The target is a YCII-related domain-containing protein from unclassified Paracoccaceae.

Target sequence: MAKFIMAYYHSGKTPATPEEGAAQMERYMTWMMEHQAALIEPQNPLKNKRYITSDGVTEGGKVGSMMGYSIIEAANIDAAQAIVQTCPFLEMGDVELAELIQM

Starting binder: MKNDSKVFSLEDKLEKIVAQKPTKEEAKEYRKQVEEAIRELAKKLSKEEVREIVKKLKDEYGFLFAMYLPGLTVDEVLK

All structures and binding effects described here are computed predictions rather than measurements.

The first design makes the binder swaps p.Tyr61Phe/p.Phe63Ile, and predicted binding is weaker than for the template, the best design so far. Originally, loop residue Tyr61 rests against target Lys47, while Phe63 in helix 4 nestles among target Tyr8, Gln43, Pro45, Met67 and Gly68. The variant cannot be placed reliably. Losing the broad ring at 63 is a plausible cause, though the missing hydroxyl at 61 may contribute.

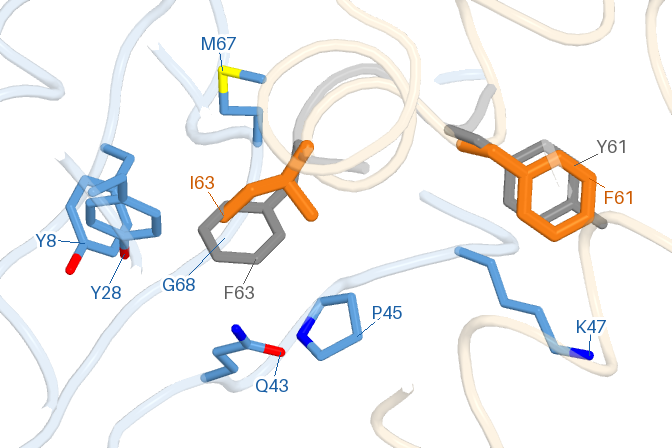
The swaps p.Tyr61Phe/p.Phe63Ile, with old side chains gray, new ones orange, and target residues including Tyr8, Gln43 and Lys47 blue. In every panel, a dashed line is a polar contact in that particular model; the text goes by what most predictions agree on, which may be fewer bonds.

With p.Val34Ala in helix 2, predicted affinity is lower. Val34 has no lasting contact with the target and the variant has no dependable bound model, so contacts do not explain the result. A smaller side chain might weaken the binder's own packing.

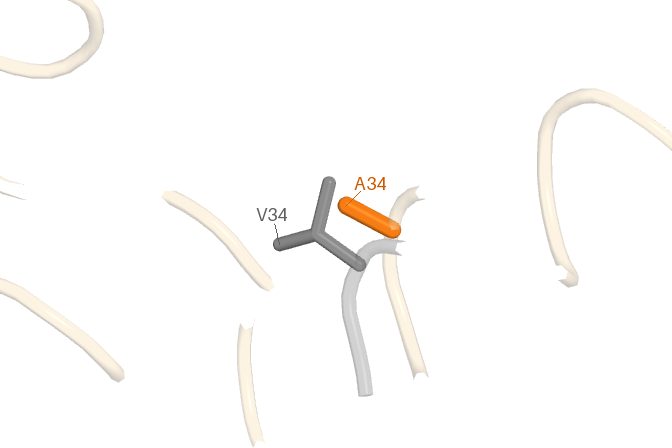
The swap p.Val34Ala, with no target residue near enough to draw.

The design p.Glu60Tyr/p.Phe63Asn scores below the template. Glu60 in helix 3 had lain against target Lys47 and hydrogen-bonded to the backbone of target Asn48; the new binding geometry is uncertain. Removing an acid beside a lysine could be costly, as could replacing the ring at 63 with a small polar amide.

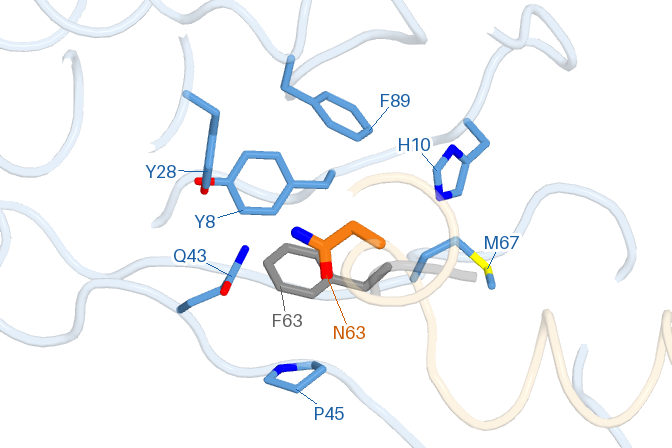
The swap p.Phe63Asn among target Tyr8, Tyr28, Gln43 and Pro45.

Predicted binding is reduced by p.Phe63Ala/p.Met67Val. In the template, binder Met67 reaches from helix 4 to target Tyr8, Tyr28 and Phe89. No convincing complex emerges once both side chains are shortened, perhaps because hydrophobic space is left unfilled.

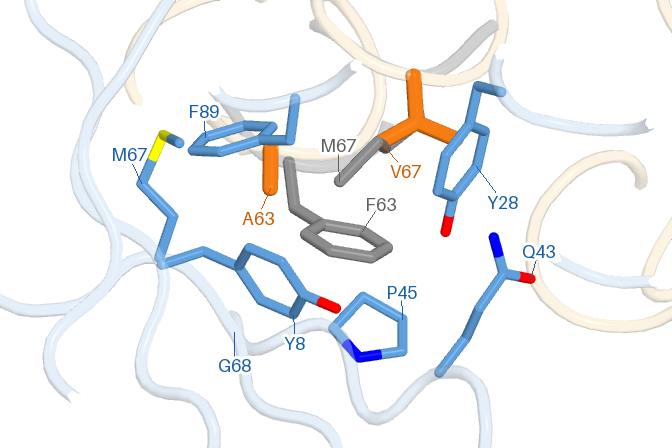
The p.Phe63Ala/p.Met67Val variant laid onto the earlier pose, with target Tyr8, Tyr28, Pro45 and Phe89.

For p.Lys24Val in helix 2, predicted affinity is higher, and this design becomes the template. Lys24 touched target Met29 and hydrogen-bonded to target Thr30. Valine gives up that bond but contacts target Glu26 and Met29, while binder Glu15 gains packing against target Lys47. A compact nonpolar group seems to suit this face of the target helix.

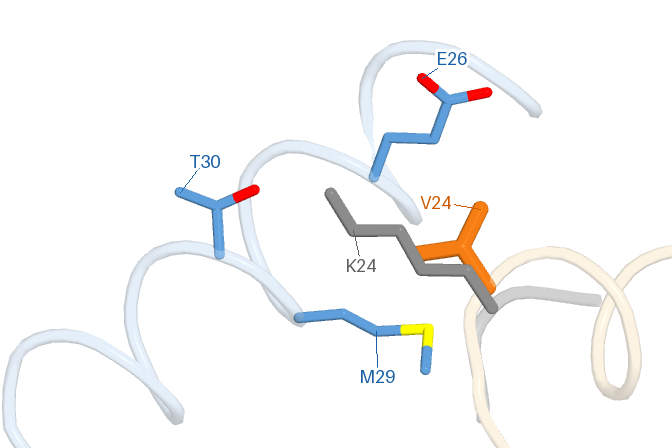
The swap p.Lys24Val beside target Glu26, Met29 and Thr30.

The pair p.Pro70Leu/p.Glu76Trp makes predicted binding much weaker. Loop residue Pro70 had fitted against target Pro15, Gly21 and Met25, and Glu76 in helix 5 against target Pro18. The new contacts cannot be assigned. Lost proline rigidity or added bulk at either site may be responsible.

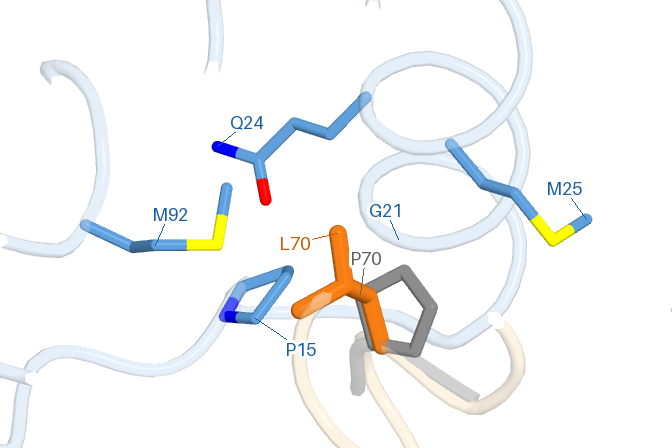
The swap p.Pro70Leu near target Pro15, Gly21 and Met25.

Next, p.Phe63Val/p.Met67Thr scores far below the template, leaving no trustworthy bound arrangement. Both replacements are short and beta-branched, so they probably reach the target's aromatic residues poorly and may also destabilize helix 4.

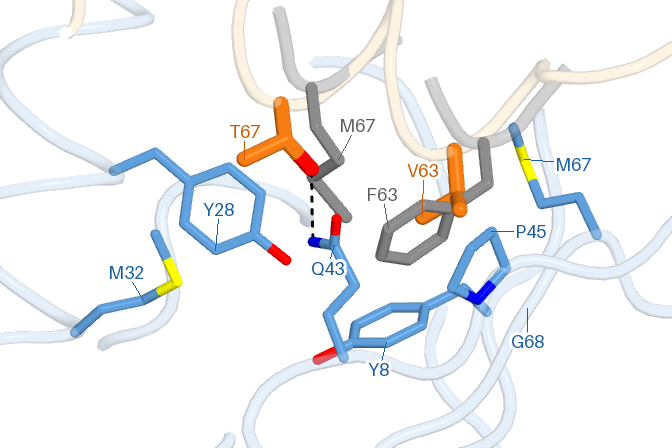
The swaps p.Phe63Val/p.Met67Thr with target Tyr8, Tyr28, Gln43 and Pro45.

The loop swap p.Gly71Pro is disfavored by the calculation. Gly71 only grazes target Pro15, and the variant's placement is unresolved. Proline may forbid a backbone shape that glycine allows.

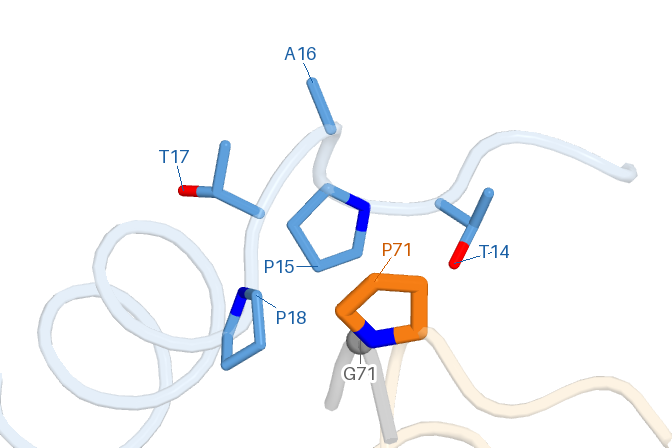
The swap p.Gly71Pro beside target residues Thr14 through Pro18.

Combining p.Glu60Lys/p.Pro70Leu gives much lower predicted affinity, with no reliable complex. Position 60 now carries a positive charge that could repel target Lys47, while position 70 again loses the proline that met target Pro15, Gly21 and Met25. The two effects cannot be separated.

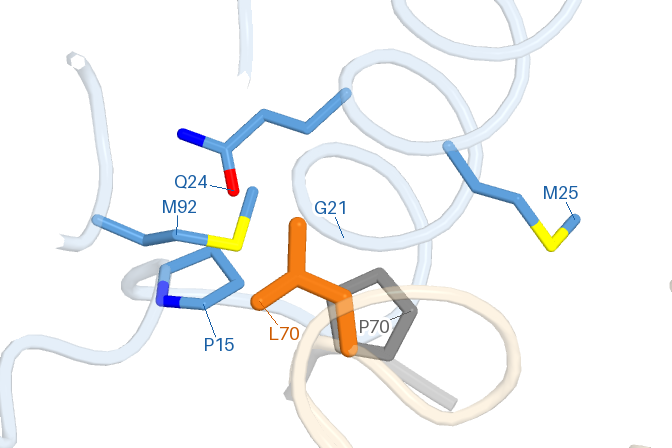
The swap p.Pro70Leu with target Pro15, Gly21, Met25 and Met92.

With p.Arg31Glu/p.Ala66Ile, predicted binding is greatly reduced. Arg31 in helix 2 had brushed target Pro18, and Ala66 in helix 4 lay just within reach of target His10, Met67, Phe89 and Met92. The variant's contacts are uncertain. Isoleucine may crowd that space, although the charge reversal could also matter.

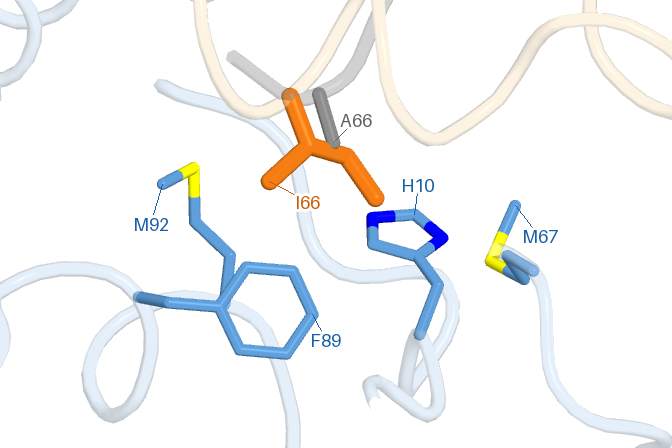
The swap p.Ala66Ile among target His10, Met67, Phe89 and Met92.

On its own, p.Ala66Glu scores below the template. Alanine's light contacts give way to a poorly defined complex, suggesting that these largely nonpolar surroundings resist a larger, charged side chain.

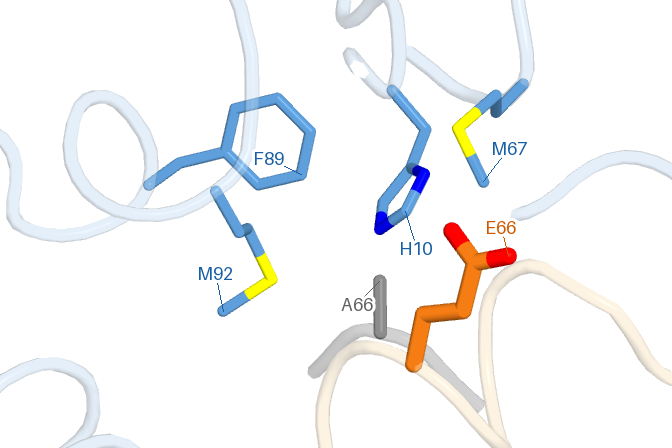
The swap p.Ala66Glu among target His10, Met67, Phe89 and Met92.

Predicted binding is weaker for p.Asp4Pro/p.Glu60Asp. Aspartate keeps the charge at 60 but only skims target Leu46 and Lys47, losing the hydrogen bond to target Asn48. Packing of binder Glu15 against target Lys47 and binder Val18 against target Pro45 also disappears. Glutamate's length therefore seems useful, though proline at 4, which makes no stable target contact, might disturb helix 1.

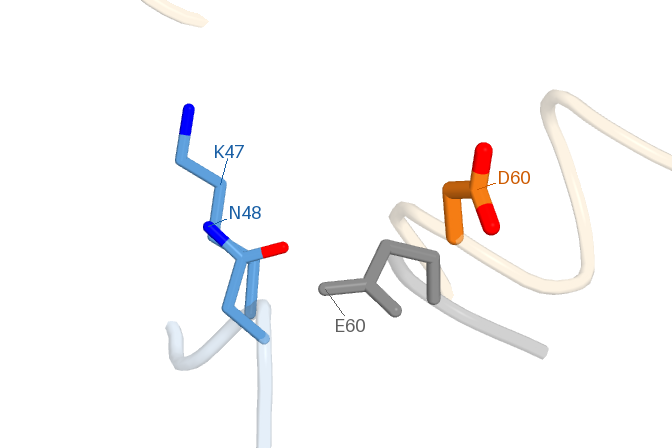
The swap p.Glu60Asp beside target Lys47 and Asn48.

The calculation strongly disfavors p.Phe63Val/p.Ala66Ile and finds no credible docking. Helix 4 loses its widely contacting ring at 63 and gains bulk at 66, and either change could spoil its fit against the target's strands.

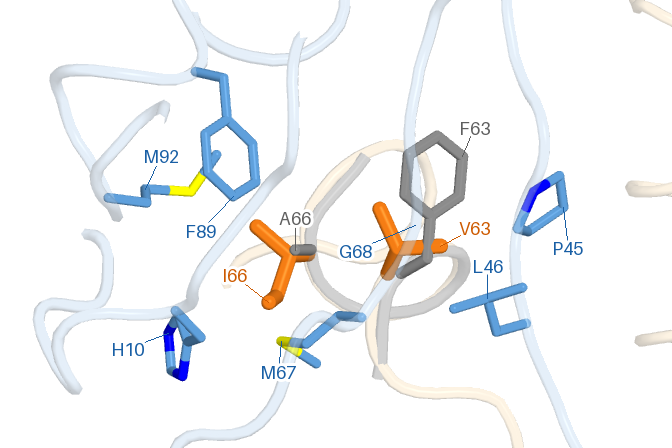
The swaps p.Phe63Val/p.Ala66Ile with target His10, Pro45, Met67 and Phe89.

For p.Phe8Lys/p.Gly62Ala, predicted binding is stronger, and both swaps enter the template. Gly62 scarcely reached target Met67, whereas alanine's methyl group packs against it and may also steady helix 4. Position 8 in helix 1 has no persistent target contact before or after, but an indirect contribution remains possible.

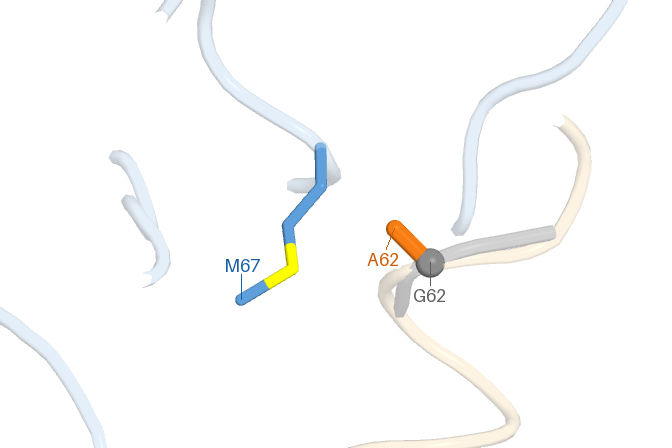
The swap p.Gly62Ala next to target Met67.

The loop design p.Gln20Lys/p.Lys21Leu scores above the template and replaces it. Neither old residue engaged the target consistently. Now Lys20 makes a backbone hydrogen bond to target Gln43, and Leu21 lies against target Met32, Met33, Gln36 and Pro42. Binder Tyr68 gains contact with target Met29, while binder Val18 loses target Pro45. Leucine plausibly helps by covering a methionine-rich patch, though neither swap is tested alone.

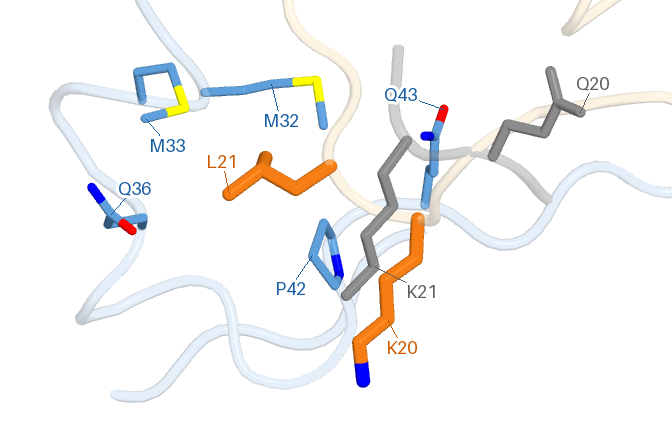
The swaps p.Gln20Lys/p.Lys21Leu with target Met32, Met33, Gln36, Pro42 and Gln43.

In helix 1, p.Glu15Tyr lowers predicted affinity. Glutamate packed against target Lys47 and formed a salt bridge with it; tyrosine holds no target contact. Binder Lys20 also loses its backbone hydrogen bond, and binder Leu21 trades target Met32 and Met33 for Gln43 and Pro45. A new hydrogen bond from binder Tyr61 to target Lys47 apparently does not compensate.

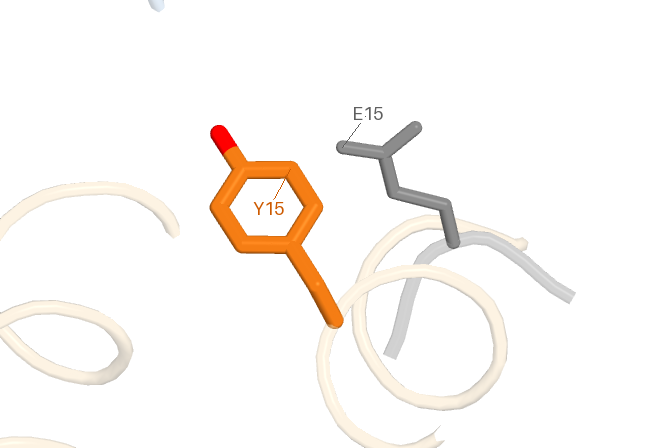
The swap p.Glu15Tyr, with the old binder laid onto the new pose and no target residue near enough to draw.

The pair p.Lys6Glu/p.Ile17Val is favored by the calculation and carried forward. Neither position 6 in helix 1 nor loop position 17 contacts the target steadily in either design, and binder Val24 loses its packing against target Met29. The contacts leave this gain unexplained.

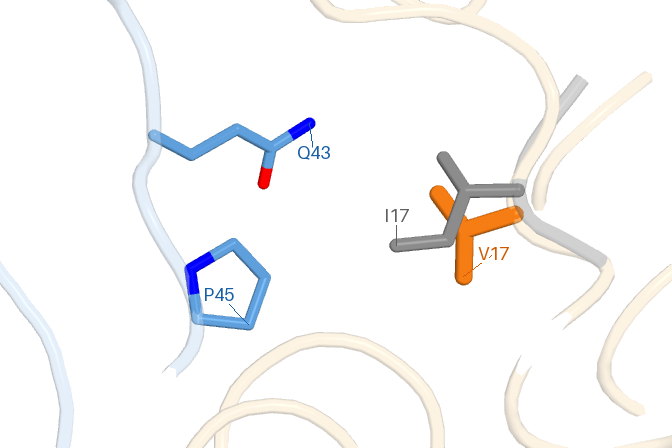
The swap p.Ile17Val with target Gln43 and Pro45.

With p.Ala19Gly/p.Phe63Tyr, predicted binding is improved, and the template takes both swaps. Tyr63 retains phenylalanine's packing and adds hydrogen bonds to target Tyr28 and Gln43. Unlike the smaller replacements tried here, it preserves the ring while offering a hydroxyl to polar neighbors. That is the likelier source of the gain, since loop residue 19 only brushes target Gln43 before and after, but glycine's flexibility may contribute.

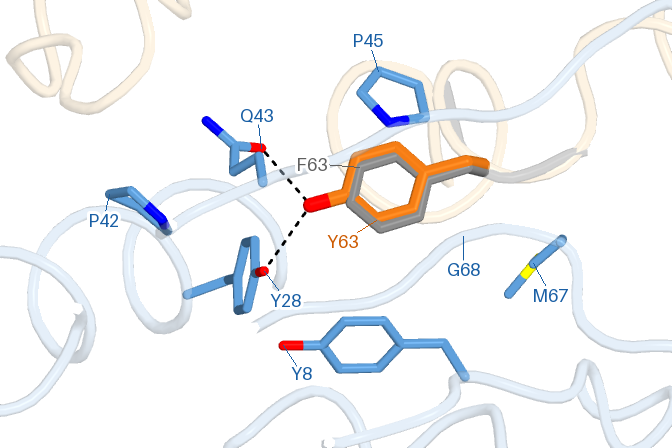
The swap p.Phe63Tyr among target Tyr8, Tyr28, Gln43 and Pro45.

The binder swap p.Met67Tyr leaves predicted affinity far lower. Tyrosine still meets target Tyr28 and Phe89 but loses target Tyr8. Binder Tyr63 loses its hydrogen bond to target Tyr28, and binder Lys20 its packing against target Pro42, although binder Val24 regains target Met29. Flexible methionine probably fits this aromatic pocket in a way that a rigid ring cannot.

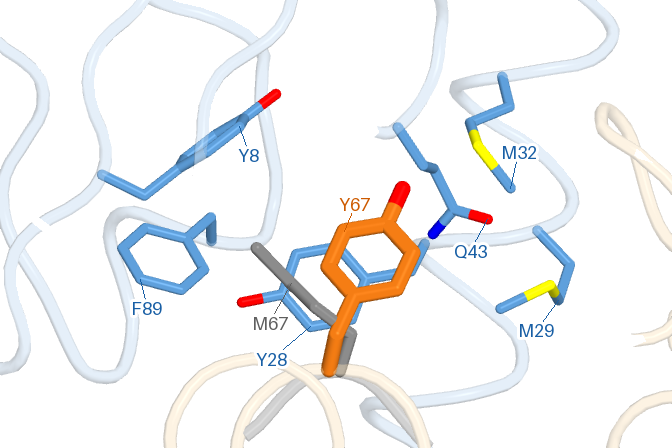
The binder swap p.Met67Tyr among target Tyr8, Tyr28 and Phe89.

The best design carries p.Lys6Glu/p.Phe8Lys/p.Ile17Val/p.Ala19Gly/p.Gln20Lys/p.Lys21Leu/p.Lys24Val/p.Gly62Ala/p.Phe63Tyr. Its predicted binding is much stronger than that of the starting binder, and its interface is modelled with confidence.

Final binder: MKNDSEVKSLEDKLEKVVGKLPTVEEAKEYRKQVEEAIRELAKKLSKEEVREIVKKLKDEYAYLFAMYLPGLTVDEVLK

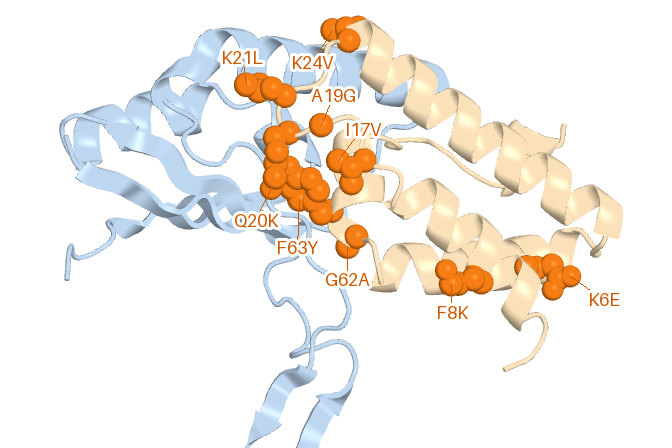
The whole final complex, with the target pale blue, the binder pale orange, and side chains that differ from the start as orange spheres.

The predictions favor an interface centered on binder helix 4. Position 63 suits an aromatic ring, preferably a tyrosine that hydrogen-bonds to target Tyr28 and Gln43, and position 67 a flexible methionine among target Tyr8, Tyr28 and Phe89. Small alanines at 62 and 66 fit against target Met67, while binder Leu64 and Tyr68, never varied, cover target Pro45, Met29 and Gln43.

Around this center, the favored binder keeps glutamates at 15 and 60 beside target Lys47, leucine at 21 against target Met32 and Pro42, a backbone hydrogen bond from position 20 to target Gln43, compact valine at 24, and the Pro70–Gly71 loop near target Pro15. Single swaps argue against tyrosine at 15 or 67, glutamate at 66, alanine at 34 and proline at 71. Paired swaps argue, less specifically, against shrinking 63 or 67, placing isoleucine at 66, or replacing Glu60 or Pro70.